# Designing an antibody Fv against a Fretibacterium toxin-antitoxin repressor

The binder covered a surface made of helices and the neighboring N-terminal strand, where hydrophobic patches lay among charged side chains. The target was the cytotoxic translational repressor of a toxin-antitoxin stability system from Fretibacterium, possibly just one domain of it. Every structure and binding effect described here was computed, not measured.

Target sequence: MMWTVTVMPTAEKQLARIPNPDKGRILAAIVALEDGIEGRDVRPLAGGRDYRLRVGKWRVLMDVDDENLAIYINRVGPRGDVYK

Starting Fv: VH: QVQLVESGAEVKKPGSSVKVSCKASGGSLNDRPVSWVRQAPGQGPEWMGGIIPIVDITKYAPKFQGRVTITADDFAGTVYMELSSLRSEDTAMYYCAKSAGFIFTYYIDVWGKGTTVTVSS VL: QSVLTQPPSVSAAPGQKVTISCSGSSSNIGRGDVSWYQQLPGTAPKLLIYDNNKRPSGIPDRFSGSKSGTSATLGITGLQTGDEADYYCGTYDPSSSTPYVFGGGTKLTVL

Backbone model:
């Protein structure tokens, strides 16, 4: 079962500023979400459909839409900054 | 702005293979999806497959699965597409194309100039 | 054939306005963003509209795009003879293994 993964404009800008090799690791983890979130380092955020994917020191905030099999990557950043 | 140039036109016999290269100037393709899209005469574009070079992740359209192989060299200077078991229906203009985003589900912003592959006996 | 449906041709006089439709489904245009490409005779496609209604730098504002439900529309005003081209819509299609799909194209004639 294939999930559609979309990187939203804010996350695009944030990811563009991240140097390799971290950018590559984050991209690989984002593409892997096409297989779903099961078995990945993902945790729900309080009060919703928002989830956090951990990639080393980086956090990926996402909205998971089970009904449409879609994942929207909303923010990418270091632990302390990503939630703002 | 990045510009894309495919390798030169090819004339091939049915049953053979063709390998087309795509080079970028004015930027790097390393962290962006690079797609191969073909266009038969009088037809719309048809996506064949693509690669994200920095992570070596490929996708192929089901129509071409098993016949197409897309690769990139280690320095992300060149992306290749090889199409095997050629048929006359494979006669088309072939484009490499760059996505504006970091993954395949995003629009294509730059197309190469295209190269013709002609399959005839 | 094409997942996205476009009229095969449209025409209008110089200075006039045309619209070009693109019909898809709830699984592609209904959920995704639409791009439009211009292909002048003998050339490669060129990005004209992205994210449904945005123009890249260098595209004049007489080109516009919109999306409603499962359909998209390209609008061209102040038609010029240099606008004669084939026009293609494109979007992603999460209901298929093909990440990106295109329309069959619309030939614009300016007479």
């Amino acid at each position: 079962m294939m999930w559609t993964v979309t990187v939203m404009p804010t996350a695009e800008k944030q990811l563009a500023r991240i140097p390799n090799p971290d950018k590559g690791r984050i991209l690989a983890a984002i593409v892997a979400l096409e297989d779903g979130i099961e078995g990945r380092d993902v945790r729900p955020l309080a009060g919703g459909r928002d989830y956090r994917l951990r990639v080393g020191k980086w956090r990926v905030l996402m909205d998971v839409d089970d009904e449409n099999l879609a994942i929207y990557i909303n923010r990418v950043g270091p632990r302390g900054d990503v939630y703002k | 702005q990045v510009q894309l140039v495919e390798s030169g036109a090819e004339v091939k016999k049915p049953g053979s293979s063709v390998k087309v290269s795509c080079k970028a100037s004015g930027g790097s393709l390393n962290d962006r999806p690079v797609s191969w899209v073909r266009q038969a005469p009088g037809q719309g574009p048809e996506w064949m497959g693509g690669i994200i070079p920095i992570v070596d992740i490929t996708k192929y359209a089901p129509k071409f699965q098993g016949r197409v192989t897309i690769t990139a060299d280690d320095f992300a200077g060149t992306v290749y597409m090889e199409l095997s078991s050629l048929r006359s229906e494979d006669t088309a203009m072939y484009y490499c194309a760059k996505s504006a985003g970091f993954i395949f589900t995003y629009y294509i912003d730059v197309w190469g100039k295209g190269t013709t592959v002609t399959v005839s006996s | 054939q094409s997942v996205l449906t476009q009229p095969p041709s449209v025409s209008a006089a110089p200075g006039q306005k045309v619209t070009i439709s693109c019909s898809g489904s709830s699984s592609n245009i209904g959920r995704g963003d639409v791009s439009w490409y211009q292909q002048l005779p003998g050339t490669a496609p060129k990005l004209l509209i992205y994210d449904n209604n945005k123009r890249p730098s260098g595209i004049p504002d007489r080109f516009s795009g919109s999306k409603s439900g499962t359909s998209a529309t390209l609008g061209i005003t102040g038609l010029q003879t240099g606008d004669e081209a084939d026009y293609y819509c494109g979007t992603y299609d999460p209901s298929s293994s093909t990440p990106y799909v295109f329309g069959g194209g619309t030939k614009l004639t300016v007479l």

Residues are numbered sequentially along each chain, not by an antibody numbering scheme.

## 1. Heavy-chain I54N/V55I/G101D/Y106P

In CDR-H2, heavy-chain I54 and V55 rested against target G24. In CDR-H3, G101 grazed target E12 and Y106 grazed target V7. Changing all four was predicted to impair binding, so the starting design stayed.

I55 reached further, to target L27 and A28, but N54 only brushed N20 and G24, and P106 made no lasting contact. D101 put a negative charge beside target E12. That repulsion and the looser fit at position 54 may both have contributed.

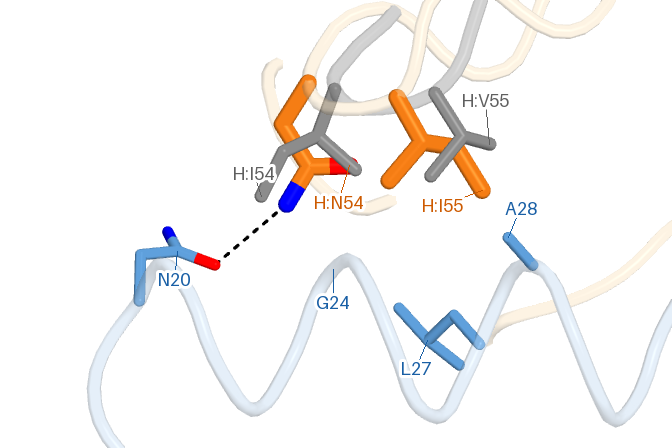
Heavy-chain V55I and I54N near target N20, G24, L27 and A28, with old side chains gray, new ones orange and target residues blue. In every panel, a dashed line is a polar contact in that particular model; a bond that most other predictions lack is treated as absent in the text.

## 2. Heavy-chain F102G with light-chain R31N

Heavy-chain F102 lay against target E12, L15, A16 and L27, while light-chain R31 skimmed target N68. This design ranked far lower than the start.

The Fv could not be placed reliably, so no new contacts could be read. Glycine has no side chain to cover the largely hydrophobic patch under the ring, a likely cause, although R31N was not separated from it.

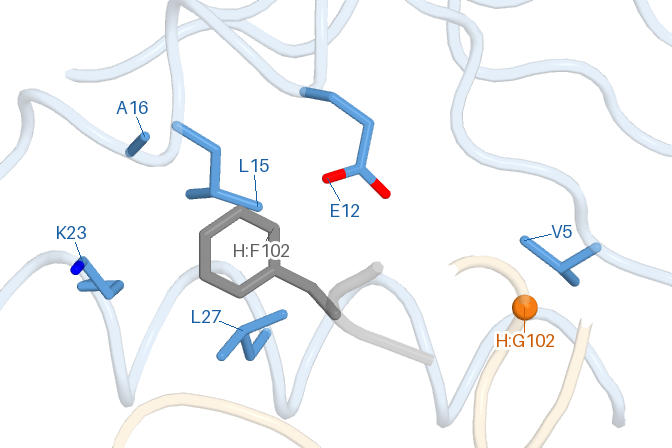
Heavy-chain F102G, laid onto the earlier design's pose, with target V5, E12, L15, A16, K23 and L27.

## 3. Light-chain Y92S

Light-chain Y92, in CDR-L3, leaned on target T4. Replacing it with serine was predicted to improve binding, and this became the best design so far.

S92 had no persistent contact with the target, so its own contacts did not explain the gain. Removing the ring may have made room at the strand: light-chain R31 now hydrogen-bonded to target T4 and the backbone of L69.

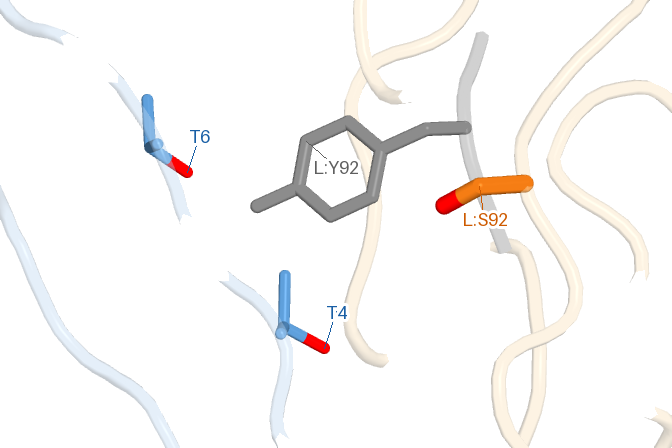
Light-chain Y92S beside target T4 and T6.

## 4. Heavy-chain I54D/F102G with light-chain R31K/S97L

Heavy-chain I54 touched target N20 and G24, and F102 covered its helical patch, with a backbone hydrogen bond to E12. Light-chain R31 bonded to target T4 and L69, and S97 grazed M2. The result was a much poorer predicted binder and was dropped.

The Fv shifted. Light-chain K31 moved to the backbone of target E67 and lay against N68 and L69, while L97 met M1 and M2. Heavy-chain D54 and G102 were left with glancing contacts, and I103 lost target V5. The added light-chain contacts apparently could not offset these losses.

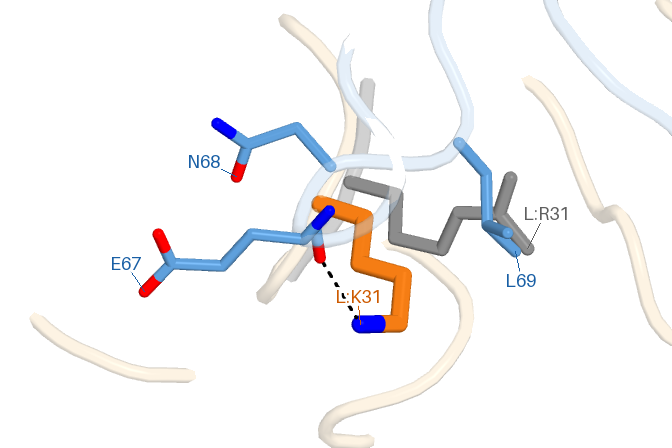
Light-chain R31K near target E67, N68 and L69, with the old binder laid onto the new pose.

## 5. Heavy-chain F102Y with light-chain R31T

Heavy-chain F102 sat on target E12, L15, A16 and L27, and light-chain R31 bridged target T4 and L69. The pair of changes was expected to hurt and was not kept.

Y102 preserved the ring's contacts and added target K23, whereas T31 lost steady contact with the target. The likelier cost was therefore the arginine, whose long side chain can donate hydrogen bonds beyond threonine's reach.

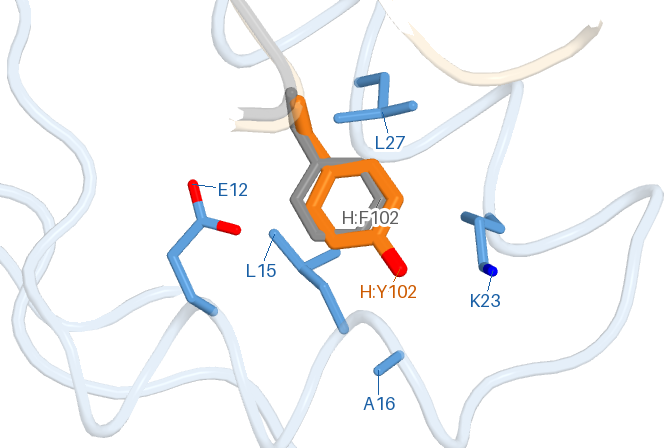
Heavy-chain F102Y with target E12, L15, A16, K23 and L27.

## 6. Heavy-chain I54E with light-chain P94I

Heavy-chain I54 rested on target N20 and G24, and light-chain P94 lightly touched target M2 and T4. This combination ranked far below the best design so far.

E54 hydrogen-bonded to target N20 and formed a salt bridge with K23, but heavy-chain D31 lost its own bridge to that lysine. I94 remained peripheral. The glutamate may simply have traded one ion pair for another while giving up hydrophobic cover of G24.

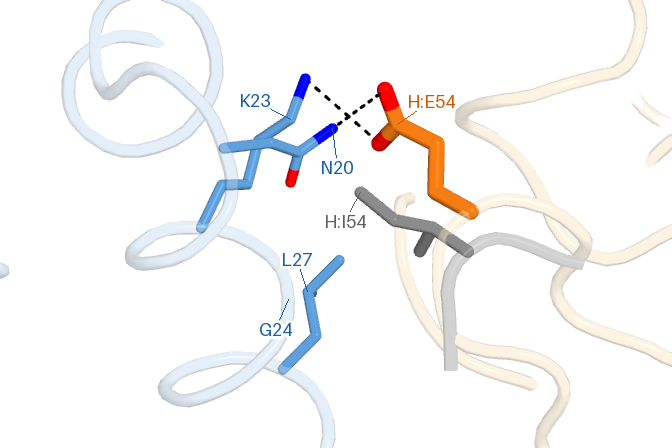
Heavy-chain I54E with target N20, K23, G24 and L27.

## 7. Heavy-chain I54V with light-chain P94I

The same positions changed again: heavy-chain I54, on target N20 and G24, and light-chain P94, at the fringe of M2 and T4. Binding was predicted to be impaired, and the design was set aside.

V54 only skimmed target N20 and L27, and I94 only T4. Valine was probably too short to fill the site. With P94I common to both designs, the milder loss here suggested that position 54 tolerated a small hydrophobic residue better than an acid.

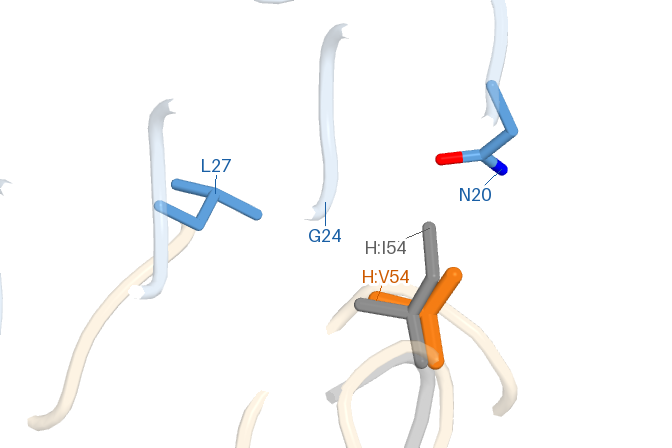
Heavy-chain I54V with target N20, G24 and L27.

## 8. Heavy-chain V55I/I103V

Heavy-chain V55 touched target G24, and I103 lay on V5 and V7 of the target strand. Though conservative, these changes were expected to hurt badly and were discarded.

The pose moved. I55 spread across target G24, L27 and A28, while V103 kept V5 but exchanged V7 for V31 and E34. Heavy-chain I54, I57 and F102 lost target G24, V31 and A16, respectively. Added bulk in one loop and less in the other may have tipped the Fv out of its fit.

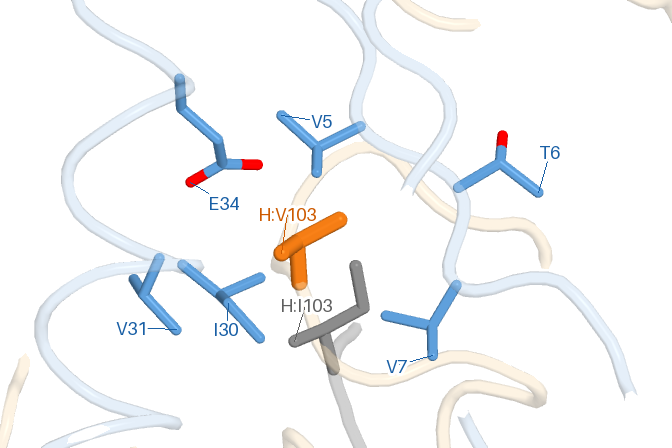
Heavy-chain I103V with target V5, T6, V7, I30, V31 and E34.

## 9. Heavy-chain I54L/Y106K

Heavy-chain I54 contacted target N20 and G24, while Y106 had no steady partner. Together the changes gave a better predicted binder, and both were carried forward.

L54 kept those contacts and also reached target K23, perhaps because leucine branches further from the backbone. K106 formed a salt bridge with target E12, complementing the charge that D101 had confronted in design 1. Either change, or both, could have produced the gain.

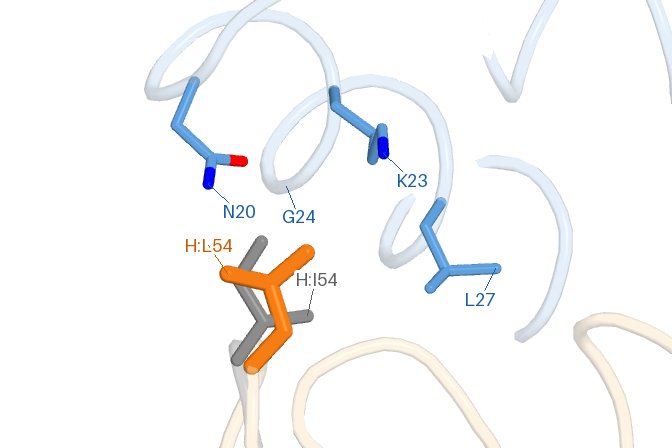
Heavy-chain I54L with target N20, K23, G24 and L27.

## 10. Heavy-chain L54D with light-chain S97L

Heavy-chain L54 spanned target N20, K23 and G24, and light-chain S97 brushed target M2. The design ranked much lower and was not retained.

L97 settled against M2, but D54 offered only a hydrogen bond to N20, and heavy-chain K106 lost its salt bridge to target E12. An exposed hydrogen bond was probably a poor substitute for leucine's close fit against the helix.

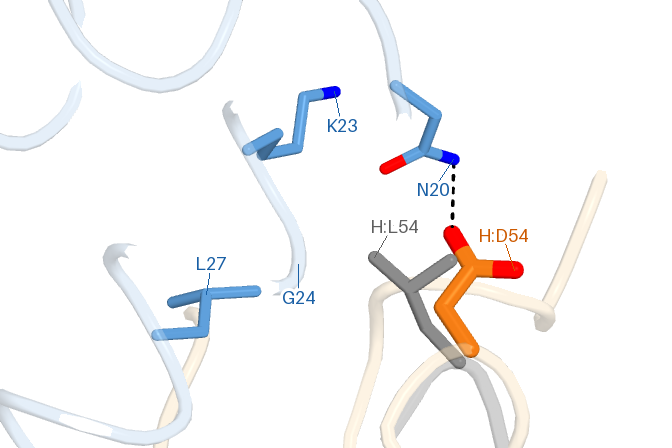
Heavy-chain L54D with target N20, K23, G24 and L27.

## 11. Heavy-chain L54I/F102W

Heavy-chain L54 covered target N20, K23 and G24, beside F102 on E12, L15, A16 and L27. Restoring isoleucine and enlarging the ring was predicted to impair binding, so neither change was kept.

W102 held the patch, added target K23 and hydrogen-bonded to the E12 backbone, but I54 made only faint contacts. The loss could have reflected the missing leucine, crowding by tryptophan, or both.

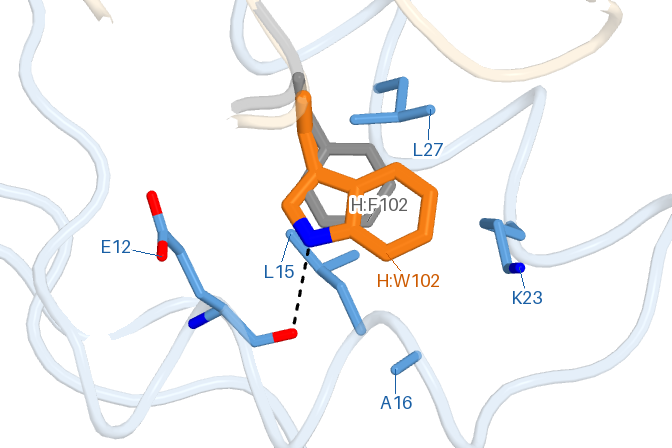
Heavy-chain F102W with target E12, L15, A16, K23 and L27.

## 12. Heavy-chain I52W/L54E/V55L/I57R

These CDR-H2 residues lined one target helix: I52 grazed L27 and V31, L54 met N20, K23 and G24, V55 met G24 and A28, and I57 met A28 and V31. Replacing them all gave a far poorer predicted binder, which was dropped.

No dependable binding position emerged. Extra bulk and charge probably disrupted a snug, largely nonpolar contact, but no single change could be blamed.

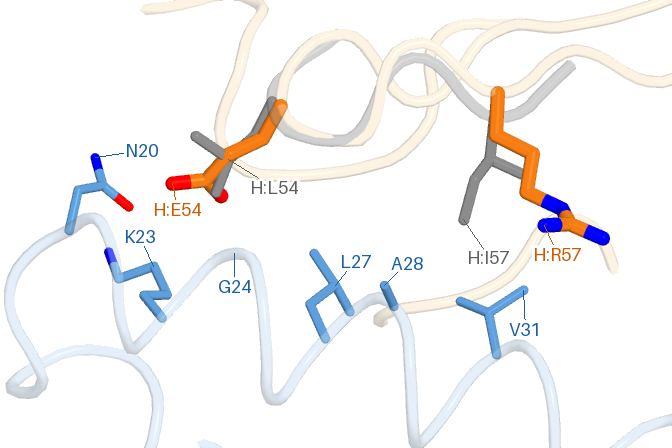
Heavy-chain I57R and L54E, laid onto the earlier design's pose, with target N20, K23, G24, L27, A28 and V31.

## 13. Heavy-chain I57R/I103F

Heavy-chain I57 rested on target A28 and V31, and I103 on V5 and V7. This pair was expected to hurt substantially, leaving the best design so far unchanged.

R57 gained a salt bridge to target E34 but lost A28. F103 gave up V5 and reached L27, I30 and V31. Meanwhile heavy-chain L54 lost target N20 and K23, and V55 lost G24, suggesting that the larger side chains had pried CDR-H2 away from the helix.

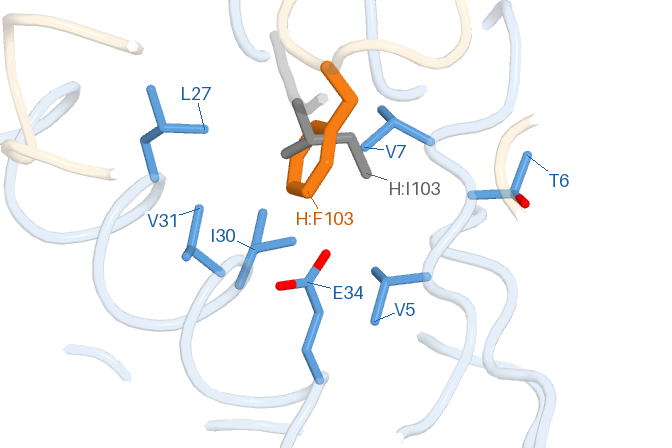
Heavy-chain I103F with target V5, T6, V7, L27, I30, V31 and E34.

## 14. Heavy-chain L54K with light-chain P94V

Heavy-chain L54 lay across target N20, K23 and G24, and light-chain P94 skirted target M2 and T4. The changes were predicted to impair binding severely and were left behind.

V94 contacted M2, but K54 hardly reached N20. Heavy-chain I57 slid from target V31 to L27, and K106 lost its bridge to E12. Lysine probably suited position 54 poorly because it replaced a hydrophobic contact with a positive charge near target K23.

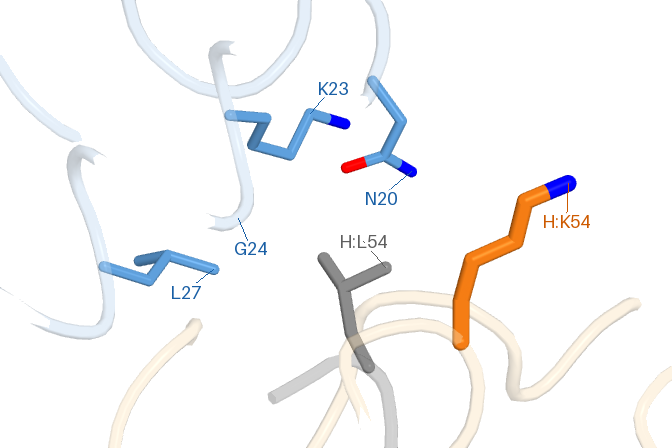
Heavy-chain L54K with target N20, K23, G24 and L27.

## 15. Heavy-chain F102Y with light-chain P94S/P99G/Y100W

Heavy-chain F102 occupied its patch on target E12, L15, A16 and L27. Light-chain P94 grazed target M2 and T4, while P99 and Y100 had no lasting target contact. The design ranked higher, and all four changes were kept.

Y102 matched phenylalanine's contacts, and S94 lay against target T4 and hydrogen-bonded to it, which proline's side chain cannot do. Light-chain R31 also drew closer to T4, and heavy-chain I103 gained target V31. G99 and W100 made no steady target contact, so any effect of theirs was probably indirect. The serine was a plausible contributor but was never tested alone.

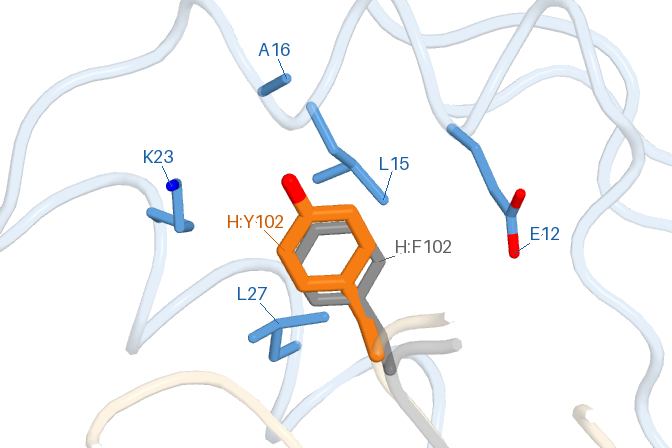
Heavy-chain F102Y with target E12, L15, A16, K23 and L27.

## 16. Heavy-chain V55Y/T105L with light-chain R31V/S94H

Heavy-chain V55 touched target G24, and T105 hydrogen-bonded to the V5 backbone. Light-chain R31 bonded to target T4 and the backbones of M2 and L69, and S94 bonded to T4. This design ranked far lower and was not adopted.

Those hydrogen bonds all vanished: L105 moved to target E34, V31 rested on N68, and H94 made only glancing contacts. Y55 bonded to target N20 and covered K23, G24 and L27, but heavy-chain L54 lost its hold there. Losing the polar attachments to the strand probably mattered, as may the displacement of L54.

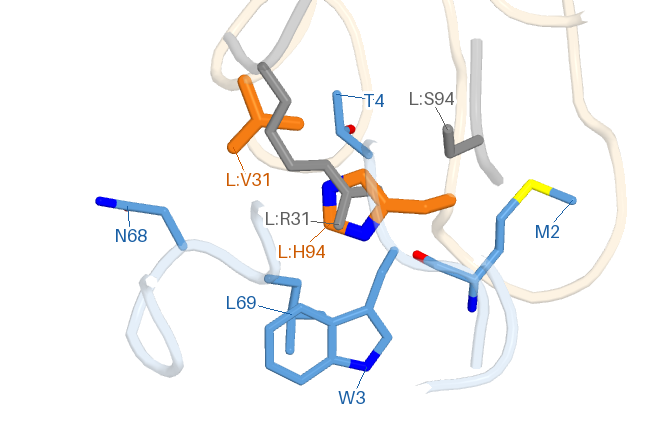
Light-chain S94H and R31V with target M2, W3, T4, N68 and L69.

## What the predictions favor

Design 15 was the best overall and ranked far higher than the start, with a confidently predicted interface. It carried heavy-chain I54L/F102Y/Y106K and light-chain Y92S/P94S/P99G/Y100W. Only Y92S had been tested alone.

Final Fv: VH: QVQLVESGAEVKKPGSSVKVSCKASGGSLNDRPVSWVRQAPGQGPEWMGGIIPLVDITKYAPKFQGRVTITADDFAGTVYMELSSLRSEDTAMYYCAKSAGYIFTKYIDVWGKGTTVTVSS VL: QSVLTQPPSVSAAPGQKVTISCSGSSSNIGRGDVSWYQQLPGTAPKLLIYDNNKRPSGIPDRFSGSKSGTSATLGITGLQTGDEADYYCGTSDSSSSTGWVFGGGTKLTVL

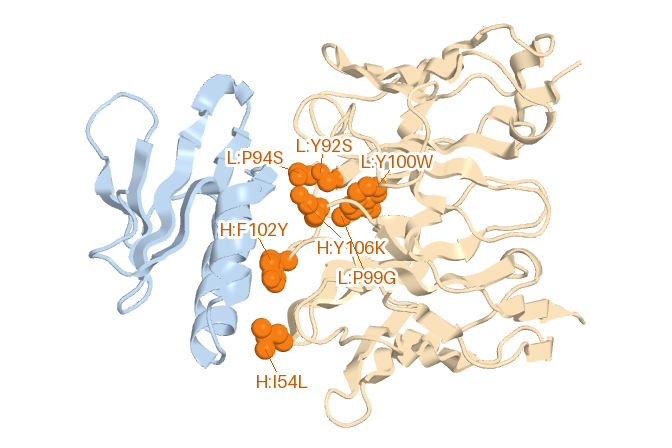
The whole final complex, with the target pale blue, the binder pale orange and side chains that differ from the start as orange spheres.

On the target's helices, the predictions favored closely fitted hydrophobic side chains from the heavy chain: phenylalanine or tyrosine at 102 over E12, L15, A16 and L27, leucine at 54 over N20, K23 and G24, and V55 and I57 along G24 to V31. Heavy-chain I103 linked that surface to target V5 and V7. Around it, heavy-chain D31, K59 and K106 paired with target K23, E34 and E12, respectively.

At the strand, they favored hydrogen-bonding residues: heavy-chain T105 to the target V5 backbone, and light-chain R31 and S94 to target T4, with a small serine at light-chain 92.

The changes to avoid, all judged in combinations, were glycine at heavy-chain 102, charged or shorter residues at 54, extra bulk in CDR-H2, resizing I103, an acid beside target E12, and replacing light-chain R31. New salt bridges did not rescue designs that gave up hydrophobic contact with the helix.